Client: The target is a colicin immunity protein from Enterobacterales: MSIYLKDYIDSFIEKKITADEFADSYMSKWKCERDGNLLEKDEDHLSELLSSTFCLADMYNPDDDREEYELNEDQLRDGINKLVLDYLTKK

The starting nanobody, numbered sequentially along its chain: QVQLVESGGGLVRTGGSLRLSCAASGSSISILLSKWYRQAPGLQREWIATILRSGIIYYASSVEGRFTGSRENEETVYLYLNNLEPEDTAVYYCEVMILENLEYYWGQGTQVTVSS

A model of the two together, with the target as the first chain:
Amino acid sequence: MSIYLKDYIDSFIEKKITADEFADSYMSKWKCERDGNLLEKDEDHLSELLSSTFCLADMYNPDDDREEYELNEDQLRDGINKLVLDYLTKK
Amino acid sequence: QVQLVESGGGLVRTGGSLRLSCAASGSSISILLSKWYRQAPGLQREWIATILRSGIIYYASSVEGRFTGSRENEETVYLYLNNLEPEDTAVYYCEVMILENLEYYWGQGTQVTVSS
């Protein structure tokens, strides 16, 4: 189940979908899996990747009124790349 | 009911250091996201840092290189304030989002005063 969230993250990293498509869809998918109790079964490192990705998506703002604590598309992708790298290097 | 408590503020000389803490308590509490803000008298509240559950941290340019955040565990985060200057004098606030309900909570703030 959580493999769909990871695959969706990979699609965004690979630039197959835009940040506008990714942010809202990822947050909706994540909430759906939480409500279905699917996230509770994830290993701790995967859980951290997926929940931190939710936070980055929530910080995304495509518009010019973006505050310093908000992310543009490049910052969102860079943050998620870092999360994925951290995940892949932990055992 | 979630309760959020900041602590660690105080009076320190220029060049000094402090460790602020932000602790959430309640039944089954996990901090998903925490943000630190500060507000000096007569000024607008200023965002200074965001700490993710994963340990990734973003800093405002005004404090980058001097302040360091960390996540101690699911319920507690720290903000280390180094090389403090008088302009860092403010009440420091922690805002957290709780994983279990995705709601935000604020603490009451902790005073940091830096003397020359």

Consultant: All structures and binding outcomes here are computed predictions, not laboratory measurements.

Client: What does L32I/S54I do?

Consultant: In CDR1, L32 rests against target S51 and C55, while S54 in CDR2 hydrogen-bonds to target S52. The ranking holds level, so the starting nanobody remains the working design. I32 keeps only C55, and I54 trades its hydrogen bonding for contact with target E48 and L83. Binder R53 also loses a bond to target S47. Gains and losses may cancel.

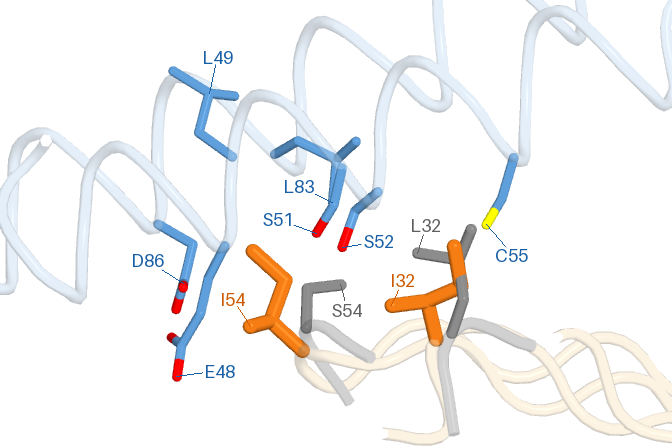
L32I/S54I near target E48, S51, S52, C55 and L83, with old side chains gray, new ones orange and target residues blue. Here and below, any dashes link polar atoms that lie close in one sampled model; the text follows the consensus of the predictions, so the two can differ.

Client: How about L32F/R53F/L102A?

Consultant: L32 touches target S51 and C55, R53 hydrogen-bonds to S47 and S51, and L102 in CDR3 lies against W30, K31, R34 and F54. This step ranks far lower. No reliable binding arrangement emerges, so any explanation is tentative: bulky rings may crowd the interface while alanine strips away hydrophobic contact.

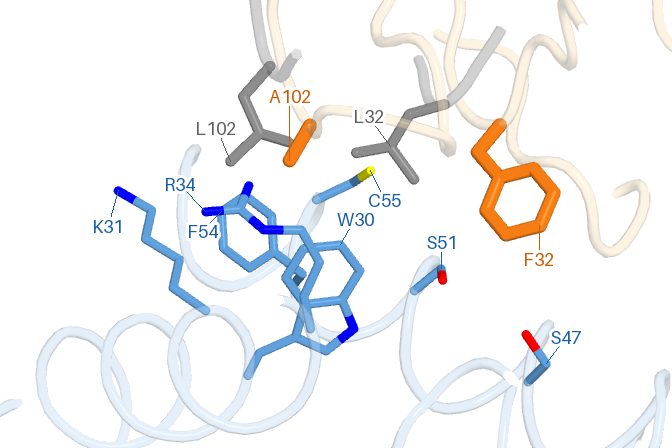
L102A and L32F with target W30, R34, S51, F54 and C55.

Client: And S30H/L32I/K35V?

Consultant: Within CDR1, S30 has no consistent partner, L32 meets target S51 and C55, and K35 grazes Y69. The trio ranks higher and becomes the working design. I32 keeps both partners, H30 and V35 make no lasting contact, and binder R53 adds a hydrogen bond to the backbone of target S47. Such small changes do little to explain the gain.

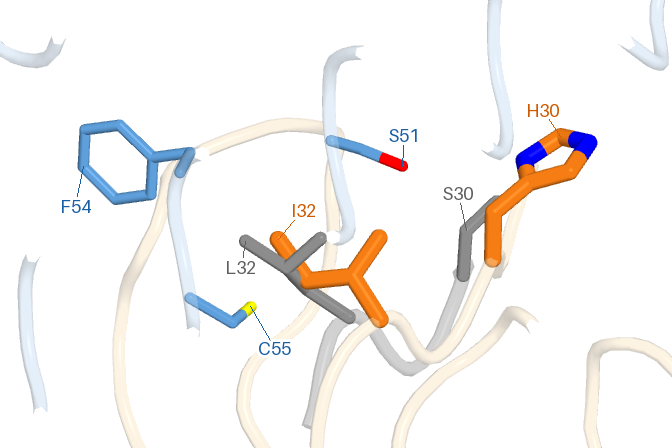
L32I and S30H beside target S51, F54 and C55.

Client: What about E100R alone?

Consultant: E100, in CDR3, has no regular contact with the target. Reversing its charge leaves the rank about the same, and the swap is not kept. R100 only brushes target R34, which binder L102 stops touching. In this arrangement the arginine apparently finds no acidic partner.

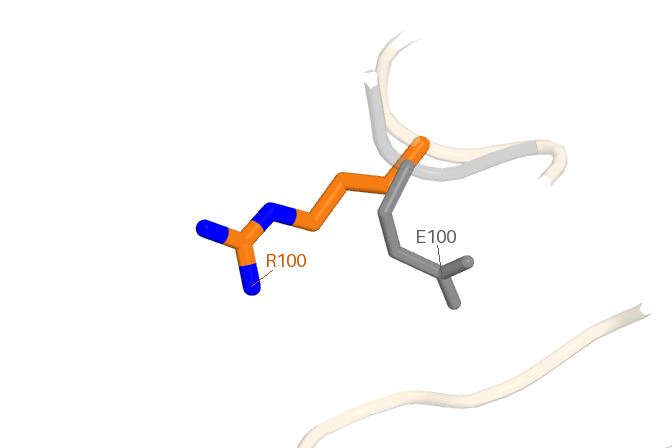
E100R, with no target residue near enough to draw.

Client: What comes of S54A/M97L?

Consultant: The backbone of S54 hydrogen-bonds to target S52, and M97 in CDR3 skims F54 and C55. The pair ranks higher and is carried forward. A54 preserves that bond and touches target E48, L97 stays marginal, and binder I56 reaches target G79. A small nonpolar residue may let CDR2 settle closer, though either swap could be responsible.

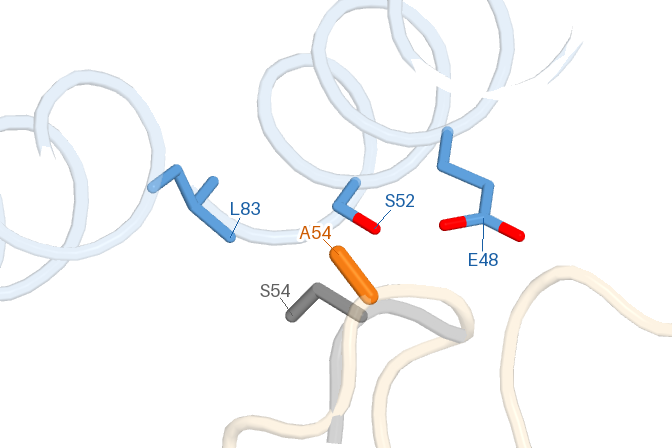
S54A among target E48, S52 and L83.

Client: Suppose we make L52H/A54N/N101E?

Consultant: In CDR2, L52 nestles against target S52, C55 and L56, and A54 meets E48 and S52. N101 in CDR3 is just within reach of target R34. The result ranks far lower, with no dependable docked structure. Polar groups may be costly against the hydrophobic C55 and L56, and an extra glutamate may suit this acidic target poorly.

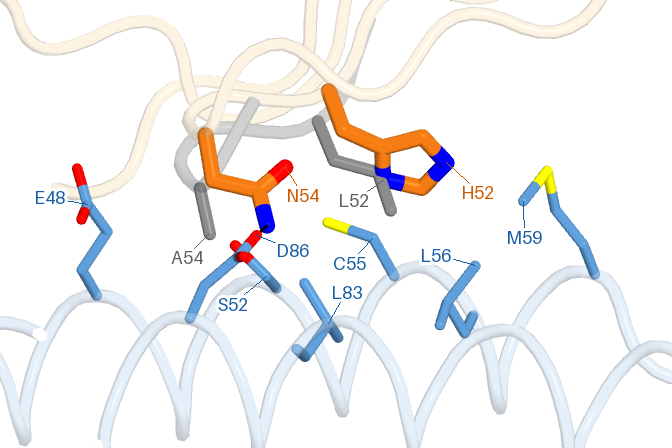
L52H and A54N with target E48, S52, C55 and L56.

Client: How does L33M/Y104A fare?

Consultant: L33 in CDR1 leans on target C55, and Y104 in CDR3 only grazes D58. There is no real change in rank, so neither is adopted. M33 keeps the C55 contact, while A104 has no steady partner. Methionine seems an adequate substitute for leucine, and the tyrosine appears dispensable.

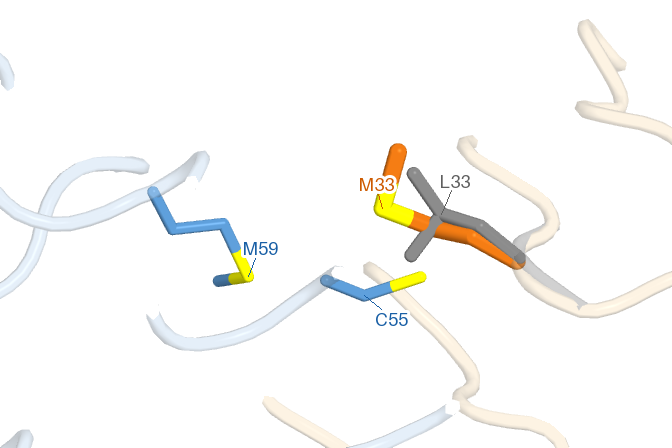
L33M next to target C55 and M59.

Client: What happens with R53T?

Consultant: R53 hydrogen-bonds to target S47 and S51 and lies along S47 and E48. Threonine ranks higher and joins the working design. It touches E48 and hydrogen-bonds to target S52, and its neighbors rearrange: binder H30 now bonds to E48, A54 leaves E48 and S52 for L83, and I32 loses C55. The shorter side chain probably lets the loops seat differently, which seems worth more than arginine's bonds.

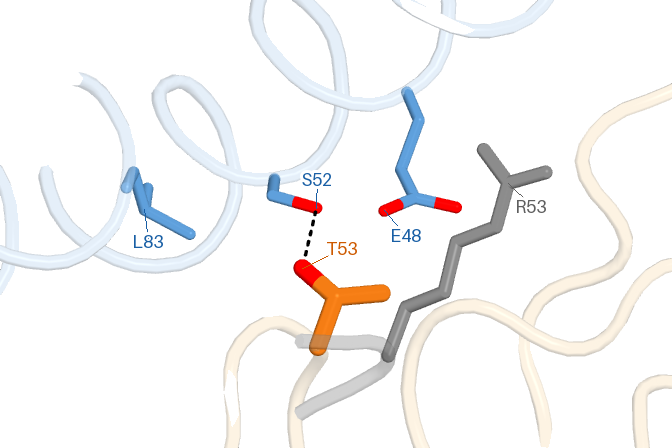
R53T near target E48, S52 and L83, with the old binder laid onto the new pose.

Client: And L33K/A54W/L102Y?

Consultant: L33 contacts target C55, A54 sits against L83 and D86, and L102 touches W30 and R34. Together the swaps rank far lower. Yet K33 retains C55, Y102 meets W30 and F54, and W54 spreads across target E48, L49, L83, D86, Y87 and K90. Binder L52, I56 and L99 each lose a partner, so the tryptophan may wedge the loops out of place. Lysine's charge beside C55 could also hurt.

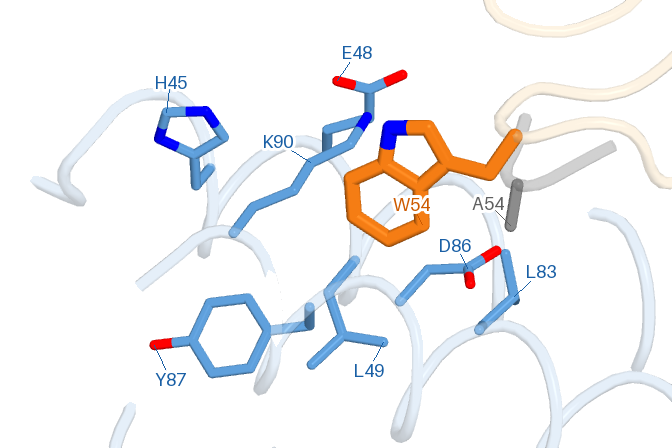
A54W with target E48, L49, L83, D86, Y87 and K90.

Client: What do you make of Y58L/E100R/Y104P?

Consultant: Y58 in CDR2 rests on target L56 and L71, while E100 and Y104 have no consistent partners. This combination ranks higher and is the new working design. L58 makes only glancing contacts and P104 no lasting ones. R100, however, forms a salt bridge with target D44 and hydrogen-bonds to S47 and the backbones of L39 and D42, while its own backbone bonds to S51.

Arginine's positive, hydrogen-donating tip suits that acidic stretch. Since E100R alone made no difference earlier, the intervening or accompanying swaps probably bring it within reach.

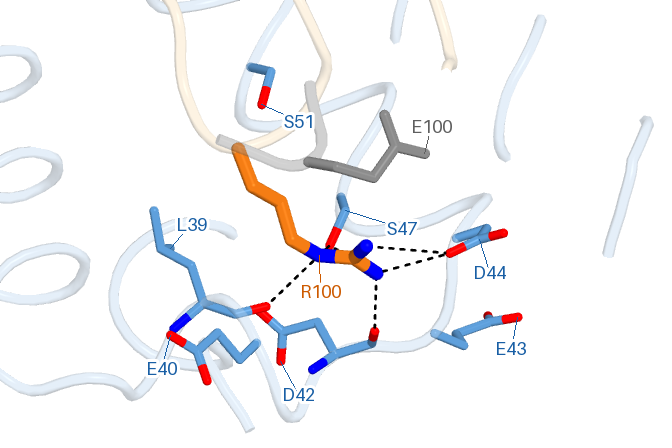
E100R with target L39, D42, D44, S47 and S51, the old binder laid onto the new pose.

Client: Where does L52F/I56L/L99S land?

Consultant: L52 touches target S52, C55 and L56; I56 in CDR2 covers G79, K82 and L83; and L99 in CDR3 now lies along S47 and E48. The variant ranks lower. F52 exchanges target S52 for M59, the new leucine gives up K82 and L83 for target L56, and S99 merely brushes S51. Losing nonpolar contact at 56 and 99 plausibly outweighs the additions.

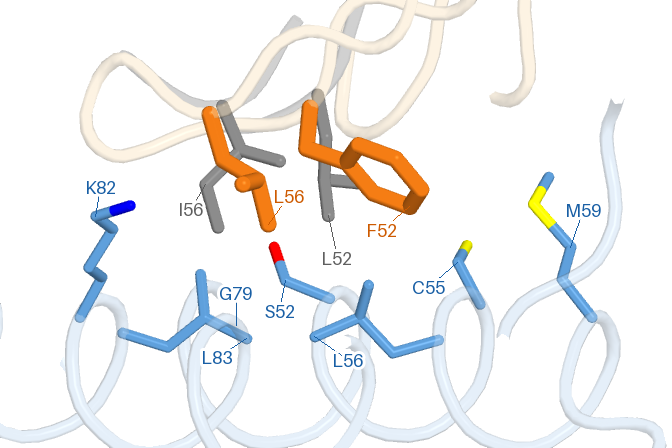
L52F and I56L facing target S52, C55, L56, M59, G79, K82 and L83.

Client: What about I32Q/A54W/I56V?

Consultant: I32 fits against target E48, S51 and S52, A54 against L83 and D86, and I56 against G79, K82 and L83. This one ranks far lower. Q32 hydrogen-bonds to S52 and the E48 backbone, but binder T53 loses its own S52 bond. W54 finds no stable contact, and V56 trades G79 for target L56. Both designs with A54W fall sharply, which casts suspicion on it without isolating it.

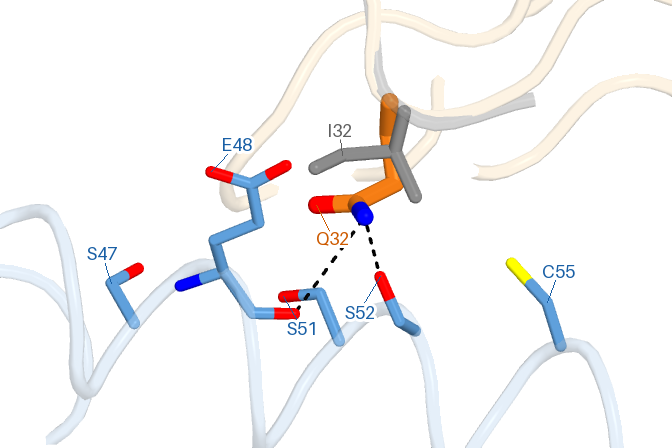
I32Q beside target E48, S51 and S52.

Client: And T53Y/L58R/L99G?

Consultant: T53 touches target E48 and bonds to S52, L58 skims M59, Y69 and L71, and L99 contacts S47 and E48. The set ranks lower, although R58 hydrogen-bonds to the backbones of target E68 and Y69. Y53 lacks the S52 bond, G99 scarcely reaches S51, and binder E74 comes near target E48. Lost contacts and repulsion between those glutamates may both contribute.

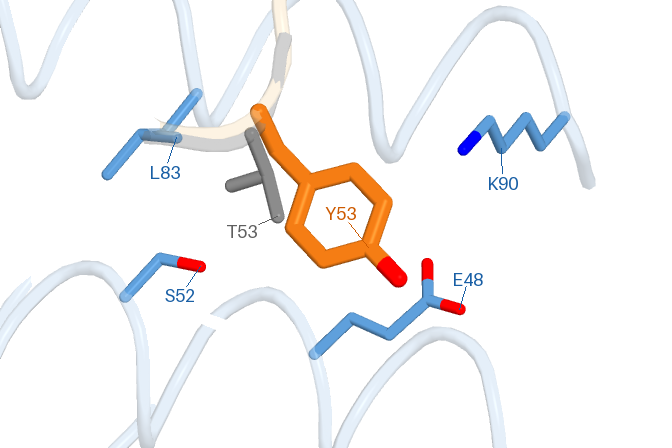
T53Y near target E48, S52 and L83.

Client: Does L102T matter?

Consultant: L102 lies against target W30, S51, F54 and C55. The swap ranks about level, and leucine stays. T102 keeps the aromatic W30 and F54 and adds a hydrogen bond to target R34, which may offset losing S51 and C55.

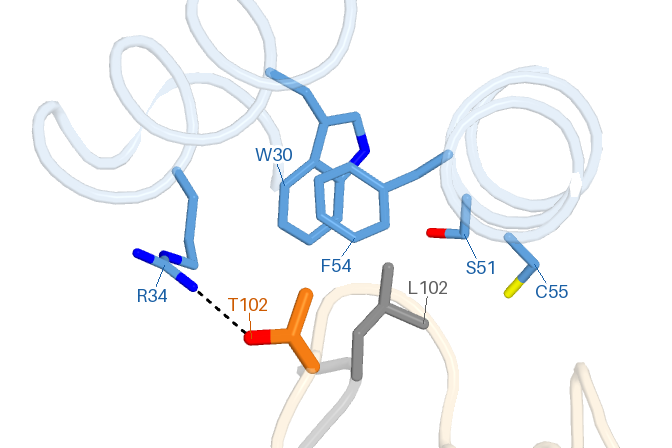
L102T with target W30, R34, S51, F54 and C55.

Client: How about G55D/Y59W/R100K?

Consultant: In CDR2, G55 has no regular partner and Y59 grazes target E68. R100 holds the D44 salt bridge and its surrounding hydrogen bonds. The ranking comes out lower. The D55 backbone bonds to target K82, and W59 remains marginal. K100 bonds to the backbones of target E40 and D42 but misses D44, and binder H30 loses its bond to E48. Lysine may be unable to reproduce arginine's network, though the other swaps could share the cost.

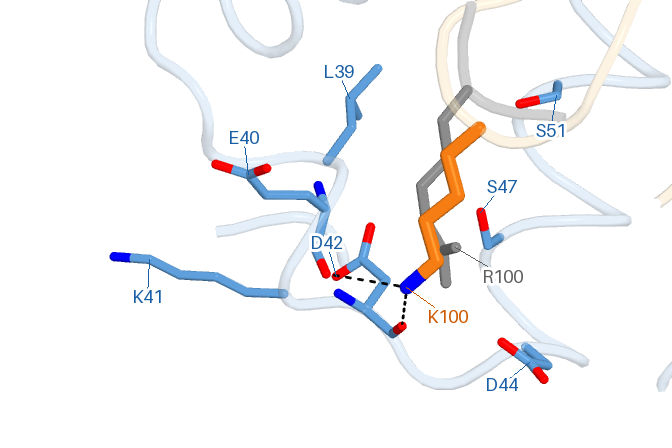
R100K with target L39, E40, D42, D44, S47 and S51.

Client: And T53Y/R100Q/N101D?

Consultant: T53 meets target E48 and S52, R100 engages the stretch around D44, and N101 brushes W30 and R34. These swaps rank lower than the working design. Y53 bonds to E48 instead of S52, binder E74 again approaches E48, and D101 stays peripheral. Q100 keeps the bonds to target L39, S47 and S51 but loses D42 and D44. The missing salt bridge is a likely cost, alongside the tyrosine.

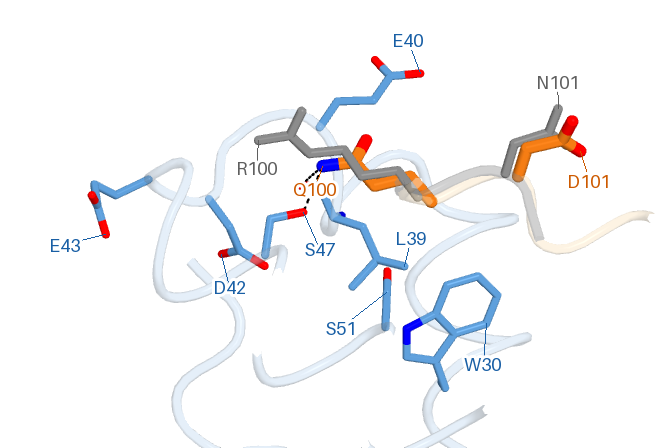
R100Q and N101D with target W30, L39, D42, S47 and S51.

Client: Which design is best overall?

Consultant: The one carrying S30H/L32I/K35V/R53T/S54A/Y58L/M97L/E100R/Y104P. It ranks far higher than the start, with a confidently predicted interface.

Its sequence is: QVQLVESGGGLVRTGGSLRLSCAASGSSIHIILSVWYRQAPGLQREWIATILTAGIILYASSVEGRFTGSRENEETVYLYLNNLEPEDTAVYYCEVLILRNLEPYWGQGTQVTVSS

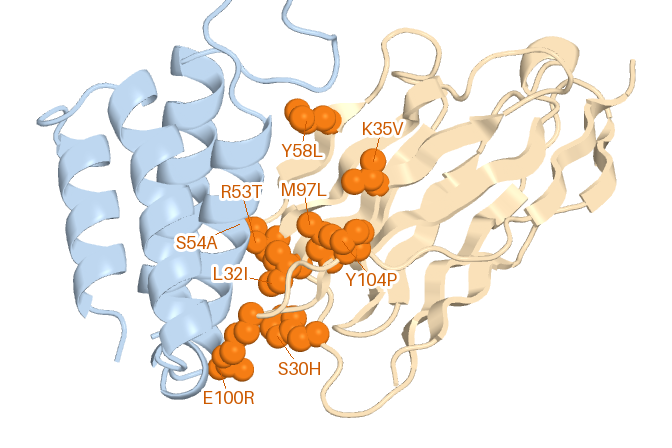
The whole final complex, with the target pale blue, the binder pale orange and side chains that differ from the start as orange spheres.

Client: So what does this target want from a binder?

Consultant: The predictions favor aliphatic side chains along its helices: binder L33 and L52 at target C55, I32 and L99 around E48, and I56 at G79, K82 and L83. Binder L102 covers target W30 and F54, where threonine also serves. Framework W47 and S61 hold the target's E68 and Y69 loop throughout to the extent that both appear there in the starting and final designs.

They also favor well-placed polar groups: binder H30 at target E48, a compact T53 bonding to S52, and an arginine at 100 positioned to reach D44. Beside them, alanine suits binder position 54.

They lean against aromatic rings at binder 53 or 54, replacing L52, shrinking L99, exchanging R100 for lysine or glutamine, and bringing acidic residues near target E48. Those warnings come from combined swaps, so each is an inference.